Substitutions in a minibinder against a Micrococcales nucleotidyltransferase

The target, a nucleotidyltransferase from Micrococcales or possibly one domain of it: MRRTVEPAEVWTGPSGAPERLVWRARRYRVSDTPTPLVGPADWWHPFDGHDVAPGRAPLAITGWRFQASADDGETHVFDVGHDGRHWQVFRVFD

The starting design, a 65-residue minibinder: PPPLTREEKVVLIAAAAEKDWPFASEDTAERLVNRYFDLYGSDGPDVRDRALAFVRREAKKEAAQ

Co-folded model of the target and the binder:
Amino acid sequence: MRRTVEPAEVWTGPSGAPERLVWRARRYRVSDTPTPLVGPADWWHPFDGHDVAPGRAPLAITGWRFQASADDGETHVFDVGHDGRHWQVFRVFD
Amino acid sequence: PPPLTREEKVVLIAAAAEKDWPFASEDTAERLVNRYFDLYGSDGPDVRDRALAFVRREAKKEAAQ
Repeated sequence: MRRTVEPAEVWTGPSGAPERLVWRARRYRVSDTPTPLVGPADWWHPFDGHDVAPGRAPLAITGWRFQASADDGETHVFDVGHDGRHWQVFRVFD
Repeated sequence: PPPLTREEKVVLIAAAAEKDWPFASEDTAERLVNRYFDLYGSDGPDVRDRALAFVRREAKKEAAQ
């Protein structure tokens, strides 16, 4: 496992789950069912669309974990998240 | 993390254009980001936003032909 903070572009499907990723000049296609990463979020705000968790400490999907492969078969598990402006990769597993 | 290479910037910015603008195909966006970088360089403040603005303008002109 590698921890990082690296820019990425992520395409999501109708459910909001990742389907494609660009990272380090390579294009990957998601090859499993992405797992939502859940943790504390900023306080829920109507303009942000977050749900309110019990006790005013909302839990939210903060990112996704998924396996993705490039055309040549190179495969990693990625943790990605959207920081409100851009997608980031913050863990890479091999 | 290591700084992004020119190639990494091109692919990332082109992907962003492709996501946001249907008139910017992958090949068109990469070509135009490379052209922007040839003209103005790939470093400096706000290079992503400046390159995206160039790509949007030029790709739209090509699509409107």

The site on the target combines strand residues E9, V10, W11, V22 and R27 with loop residues T4 to A8, R24, A25 and H86. The binder's first helix lies across it, while the second reaches target R27 and the third reaches target E9 and H86. Nothing here is measured in a lab: every structure and every effect is a computed prediction. Each variant is made from and compared with the working design, the best so far, which at first is the starting design. Substitutions always refer to the binder.

K19N gives a poorer predicted binder. In helix 1, the lysine rests against target E9 and W11, forms a salt bridge with E9 and hydrogen-bonds to the backbone of target V10. Asparagine is shorter and cannot supply the charge pair, but the variant has no reliable pose to show whether that is the cause.

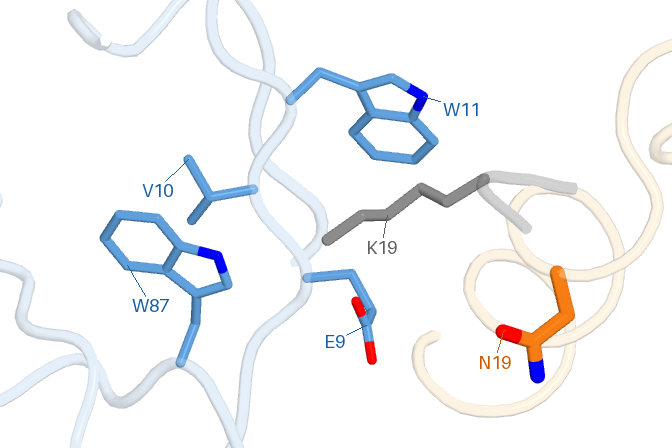
K19N overlaid on the earlier pose, with the old side chain gray, the new one orange and target E9, V10, W11 and W87 blue. The close-ups each come from a single predicted structure, whose polar contacts are dashed; the text goes by what most predictions agree on, which may be fewer bonds.

For K19Q + E26K + R48G, the predicted effect is negative. Binder K19 and R48 (helix 3) both pair with target E9, and binder E26 (helix 2) pairs with target R27. The variant removes or reverses these charges and cannot be placed with confidence. No single substitution can be blamed.

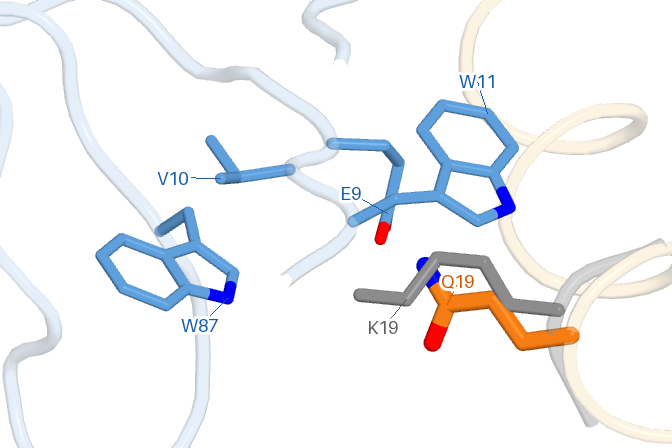
K19Q overlaid on the earlier pose, with target E9, V10, W11 and W87.

K19N + A24V + N34E is computed to be favorable and becomes the working design. Binder N19 hydrogen-bonds to target E9 and keeps the contacts with the V10 backbone and W11, while binder V11 gains contact with target V22. Neither binder position 24, in a loop, nor 34, in helix 2, touches the target steadily. Since K19N alone is unfavorable, one or both presumably help indirectly, perhaps through the binder's fold.

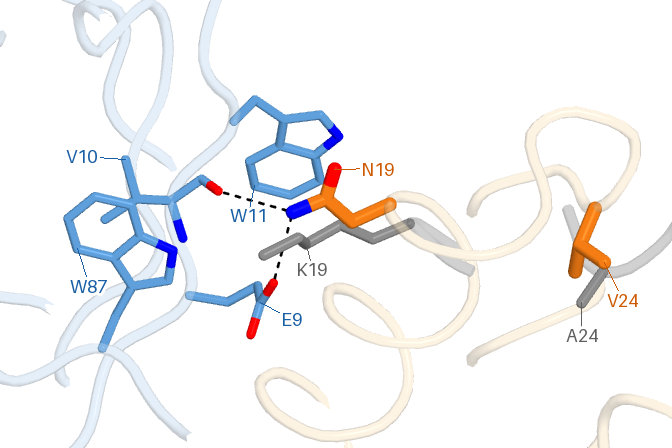
K19N and A24V, with target E9, V10, W11 and W87.

A15L is a far poorer predicted binder. The alanine, in helix 1, fits its methyl group among target E9, W11 and V22. Leucine yields no dependable pose, probably because its bulk keeps the helix from lying against these strands.

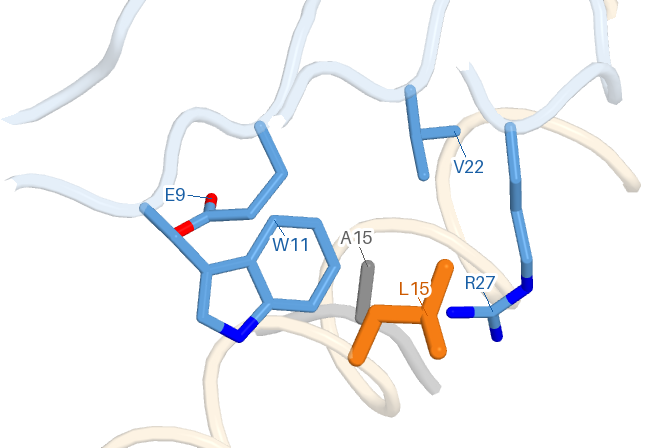
A15L superposed on the earlier pose, with target E9, W11, V22 and R27.

The predicted effect of E8A + R48N is strongly negative. Binder E8, in helix 1, leans on target R24, and binder R48 makes a salt bridge to target E9 and a hydrogen bond to H86. Both replacements are shorter and neutral, which may loosen two parts of the interface at once. The variant's placement is uncertain.

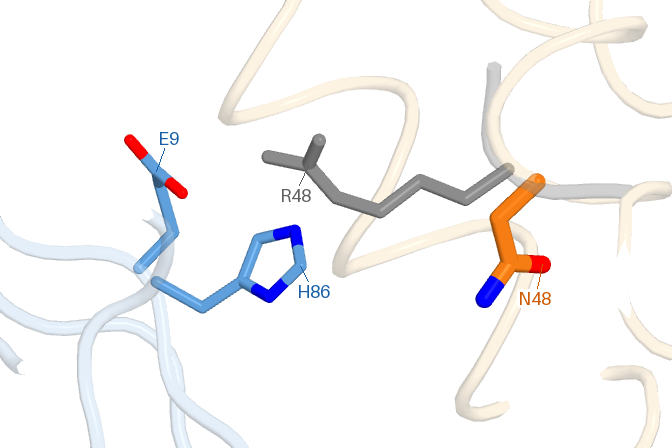
R48N superposed on the earlier pose, with target E9 and H86.

L12K + E18V is computed to be highly unfavorable. In helix 1, L12 covers target P7, A8 and V22, while E18 touches target W11 and pairs with R27. No convincing complex emerges. Putting a charge on a nonpolar patch and removing a salt bridge could each contribute.

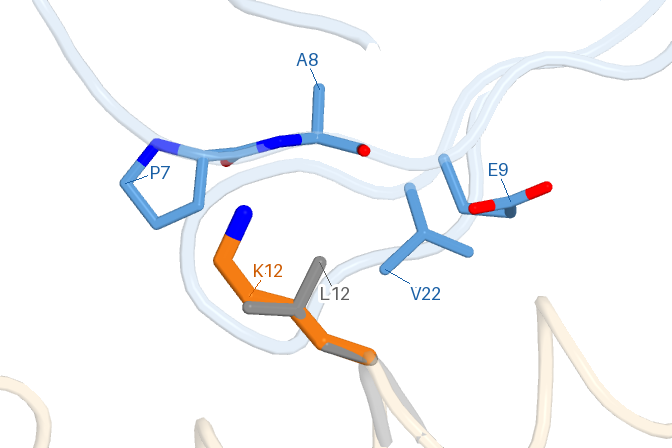
L12K overlaid on the earlier pose, with target P7, A8, E9 and V22.

N19K + D20N gives a better predicted binder and is carried forward. The restored lysine regains its salt bridge with target E9, keeps the backbone hydrogen bond to V10 and lies along E9, V10 and W11. Binder position 20 has no stable target contact before or after. The charge pair is a plausible benefit, but its share cannot be separated from that of D20N.

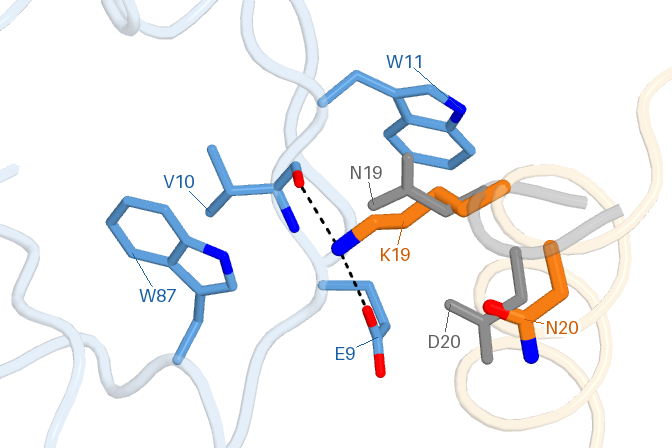
N19K and D20N, with target E9, V10, W11 and W87.

With K19F, the predicted effect is strongly negative. Phenylalanine might seem a good neighbor for target W11, but its ring can neither pair with target E9 nor donate a hydrogen bond to the V10 backbone. That loss, along with its bulk, may explain why no trustworthy pose is found.

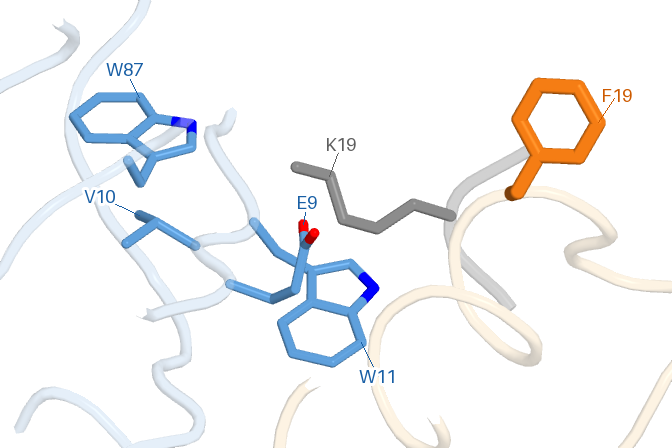
K19F set on the earlier pose, with target E9, V10, W11 and W87.

R48Y is a much poorer predicted binder. Tyrosine rests on target H86 but gives up the salt bridge with target E9. Helix 1 also loses contacts, between binder V11 and target R27 and between binder L12 and target V22, which suggests that the rigid ring shifts how the binder sits.

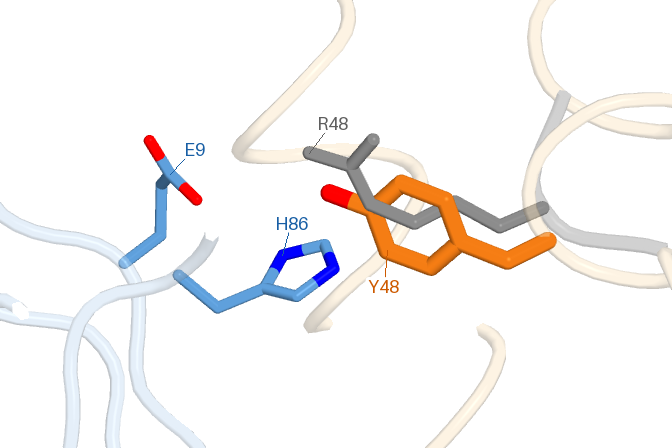
R48Y, with target E9 and H86.

E8A + E26D + E30W is computed to be very unfavorable. Binder E8 lies against target R24 and A25, and both E26 and E30 in helix 2 form salt bridges with target R27. Removing two acids and shortening another probably leaves these arginines poorly matched, though the pose is too uncertain to confirm it.

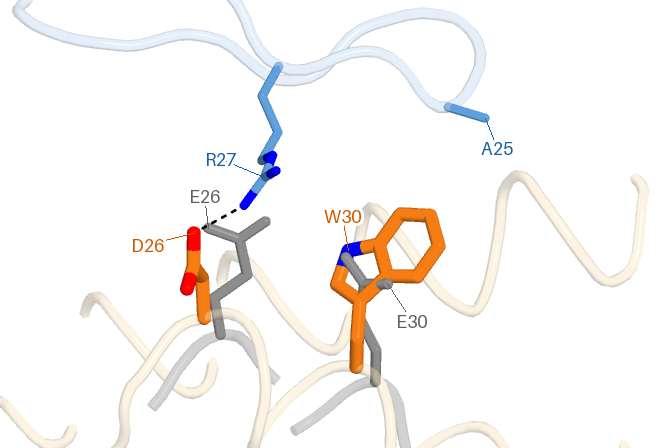
E30W and E26D, with target A25 and R27.

For S42E, the predicted effect is positive, and the substitution joins the working design. This loop position has no lasting target contact with either side chain. Elsewhere, target R24 gains a salt bridge with binder E8 and a hydrogen bond with the backbone of binder P2, while binder V11 and L12 lose contact with target V22, and V11 also with R27. The contacts do not explain how the glutamate brings this about.

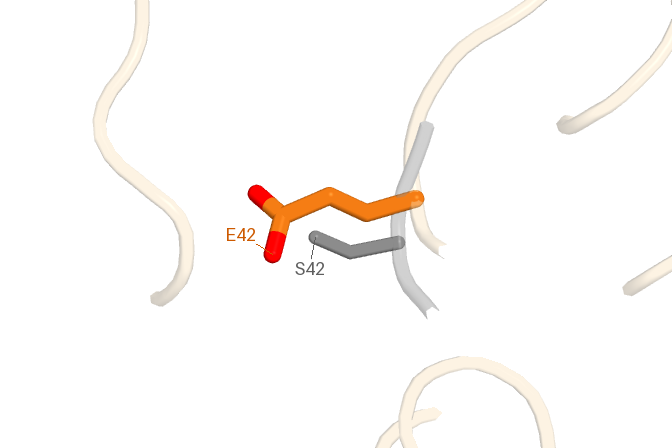
S42E, with no target residue near enough to be drawn.

L12I is computed to be unfavorable. Isoleucine keeps leucine's contacts with target P7 and A8 and adds E9 and V22, and binder R48 gains a hydrogen bond to target H86. However, binder A15 parts from target W11, and binder E8 from target A25. Branching close to the backbone may nudge the helix, so that new local contacts come at the expense of the overall fit.

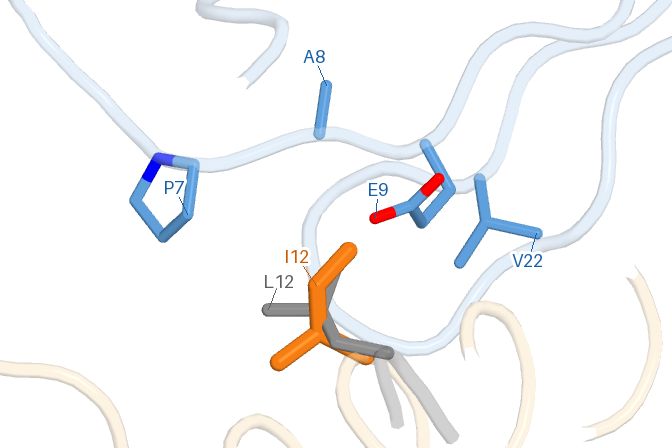
L12I, with target P7, A8, E9 and V22.

E8N + A15K + E26K makes a far poorer predicted binder. It removes the acid paired with target R24, puts a long, charged side chain in alanine's small space by target W11 and V22, and sets a positive charge opposite target R27. Any of these could account for the lack of a well-defined pose.

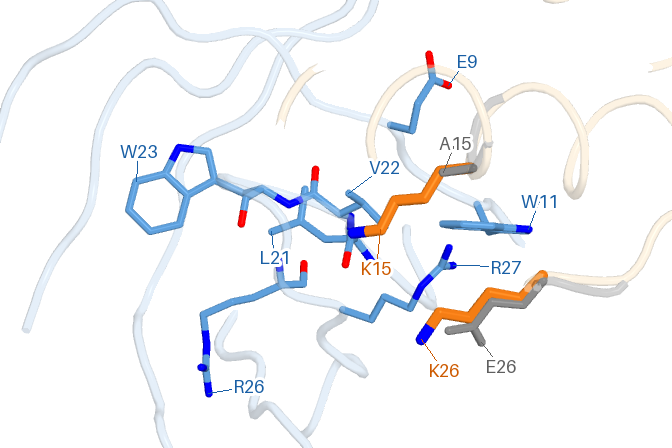
A15K and E26K overlaid on the earlier pose, with target E9, W11, L21, V22, W23, R26 and R27.

The predicted effect of K19V is negative. Valine still touches target W11 but loses the salt bridge to E9 and the hydrogen bond to the V10 backbone. The polar links from binder P2 and E8 to target R24 also disappear. New contacts from binder V11 to target V22 and from binder E18 to target W11 apparently do not compensate.

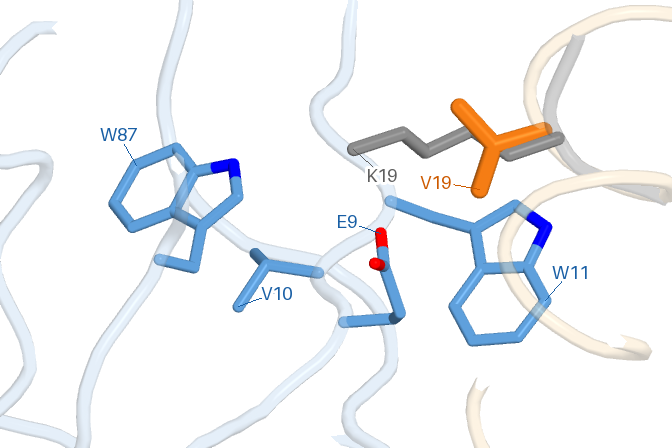
K19V, with target E9, V10, W11 and W87.

E26K on its own is computed to be strongly unfavorable. The glutamate lies against target R27 and forms a salt bridge with it. Lysine would be expected to turn that attraction into repulsion, and the variant cannot be reliably positioned. Here the cost belongs to position 26 alone.

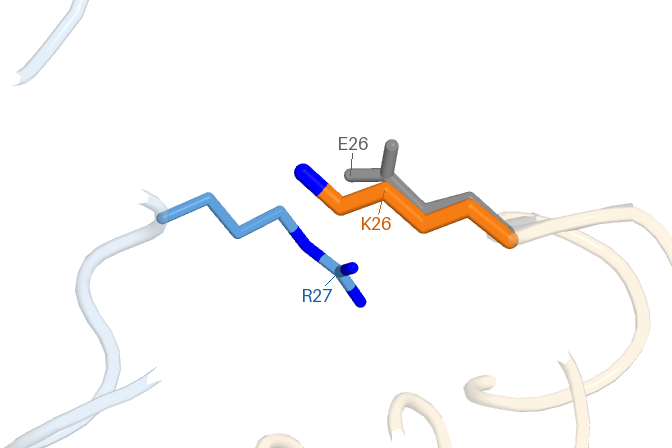
E26K set on the earlier pose, with target R27.

For E18M + K19N + R48M, the predicted effect is about neutral, and the working design stays as it is. Binder M18 loses the link to target R27, and M48 trades the salt bridge with target E9 for contact with H86. Binder N19 hydrogen-bonds to target E9, W11 and the V10 backbone. Meanwhile binder D46 gains a salt bridge with target R85, and binder D49 a hydrogen bond to H86. These gains may offset the lost charge pairs.

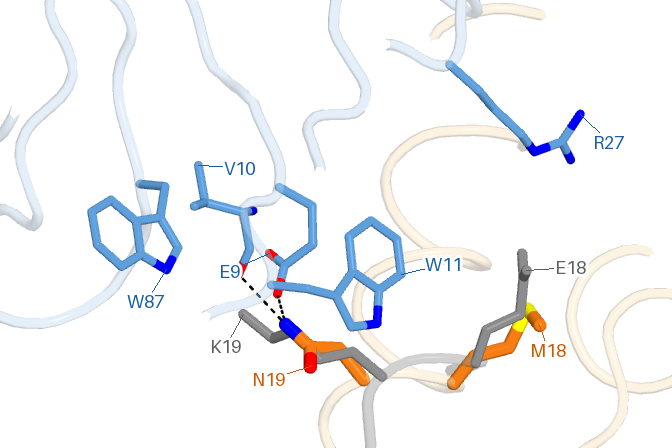
K19N and E18M, with target E9, V10, W11, R27 and W87.

K19N alone gives a better predicted binder and is kept. Asparagine replaces the salt bridge to target E9 with a hydrogen bond, sits against E9 and W11, and preserves the bond to the V10 backbone. Binder L4 also gains contact with target R24. The same substitution is unfavorable in the starting design, so its value appears to depend on the rest of the binder.

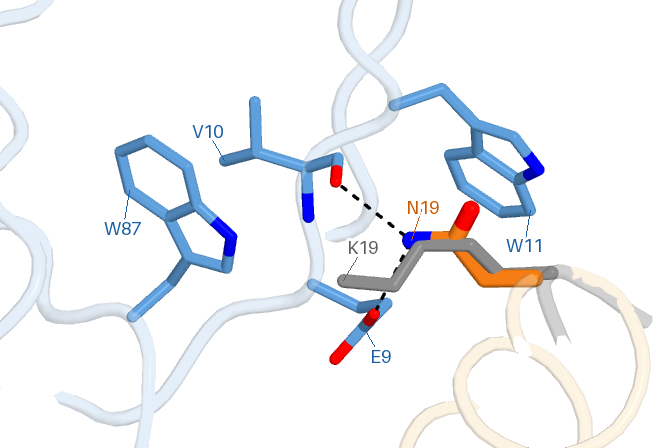
K19N, with target E9, V10, W11 and W87.

P2M + E8Q + E30I has a large negative predicted effect. In the binder's opening loop, M2 lacks the backbone hydrogen bond to target R24. Binder Q8 still touches R24 but loses the salt bridge and the contact with A25, and I30 no longer engages target R27. A looser hold on both arginines is a likely cause, though the substitutions cannot be weighed separately.

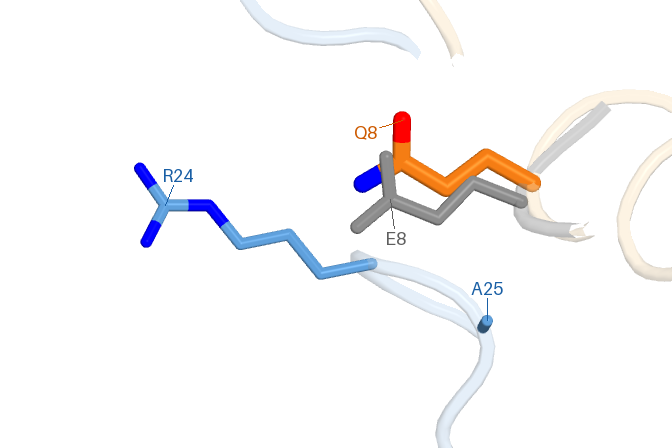
E8Q, with target R24 and A25.

A15S is computed to be unfavorable. Serine touches target E9, W11 and V22 just as alanine does, and binder D49 even gains a salt bridge with target R85, so the contacts do not explain the result. One possibility is the cost of burying a hydroxyl group without a hydrogen-bond partner.

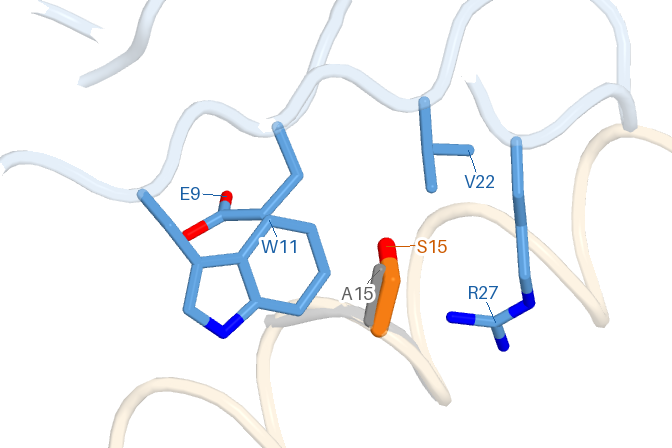
A15S, with target E9, W11, V22 and R27.

The best design overall carries K19N + D20N + A24V + N34E + S42E. It is a far better predicted binder than the starting design, and its interface is modelled with confidence.

Its sequence: PPPLTREEKVVLIAAAAENNWPFVSEDTAERLVERYFDLYGEDGPDVRDRALAFVRREAKKEAAQ

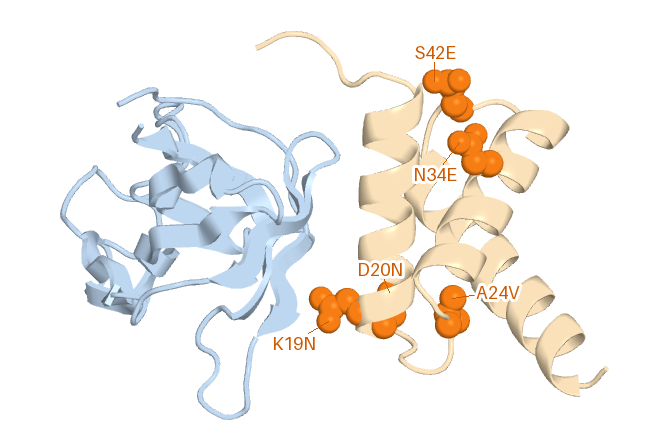
The whole final complex, with the target pale blue, the binder pale orange and the side chains that differ from the start as orange spheres.

Against this target, the predictions favor a close-fitting nonpolar face on helix 1, bordered by polar side chains. Binder position 15 is best as alanine against target E9, W11 and V22, with serine poorer and leucine much poorer. Position 12 prefers leucine to isoleucine over target P7 and A8. Position 19 needs a hydrogen-bond donor that engages target E9 and the V10 backbone while touching W11. Asparagine or lysine serves, depending on the surrounding sequence, whereas valine and phenylalanine are disfavored.

Around that center, the predictions favor acids facing the target's arginines: binder E8 for R24, and binder E18, E26 and E30 for R27, although only E26 is tested alone. Binder R48 supplies a positive partner for target E9 and is much preferred to tyrosine, while methionine is tolerated there in one combination. Positions away from the interface can also help, as E42 does. The main things to avoid are bulk at position 15, an aromatic ring at 19 or 48, and a positive charge at 26, opposite target R27.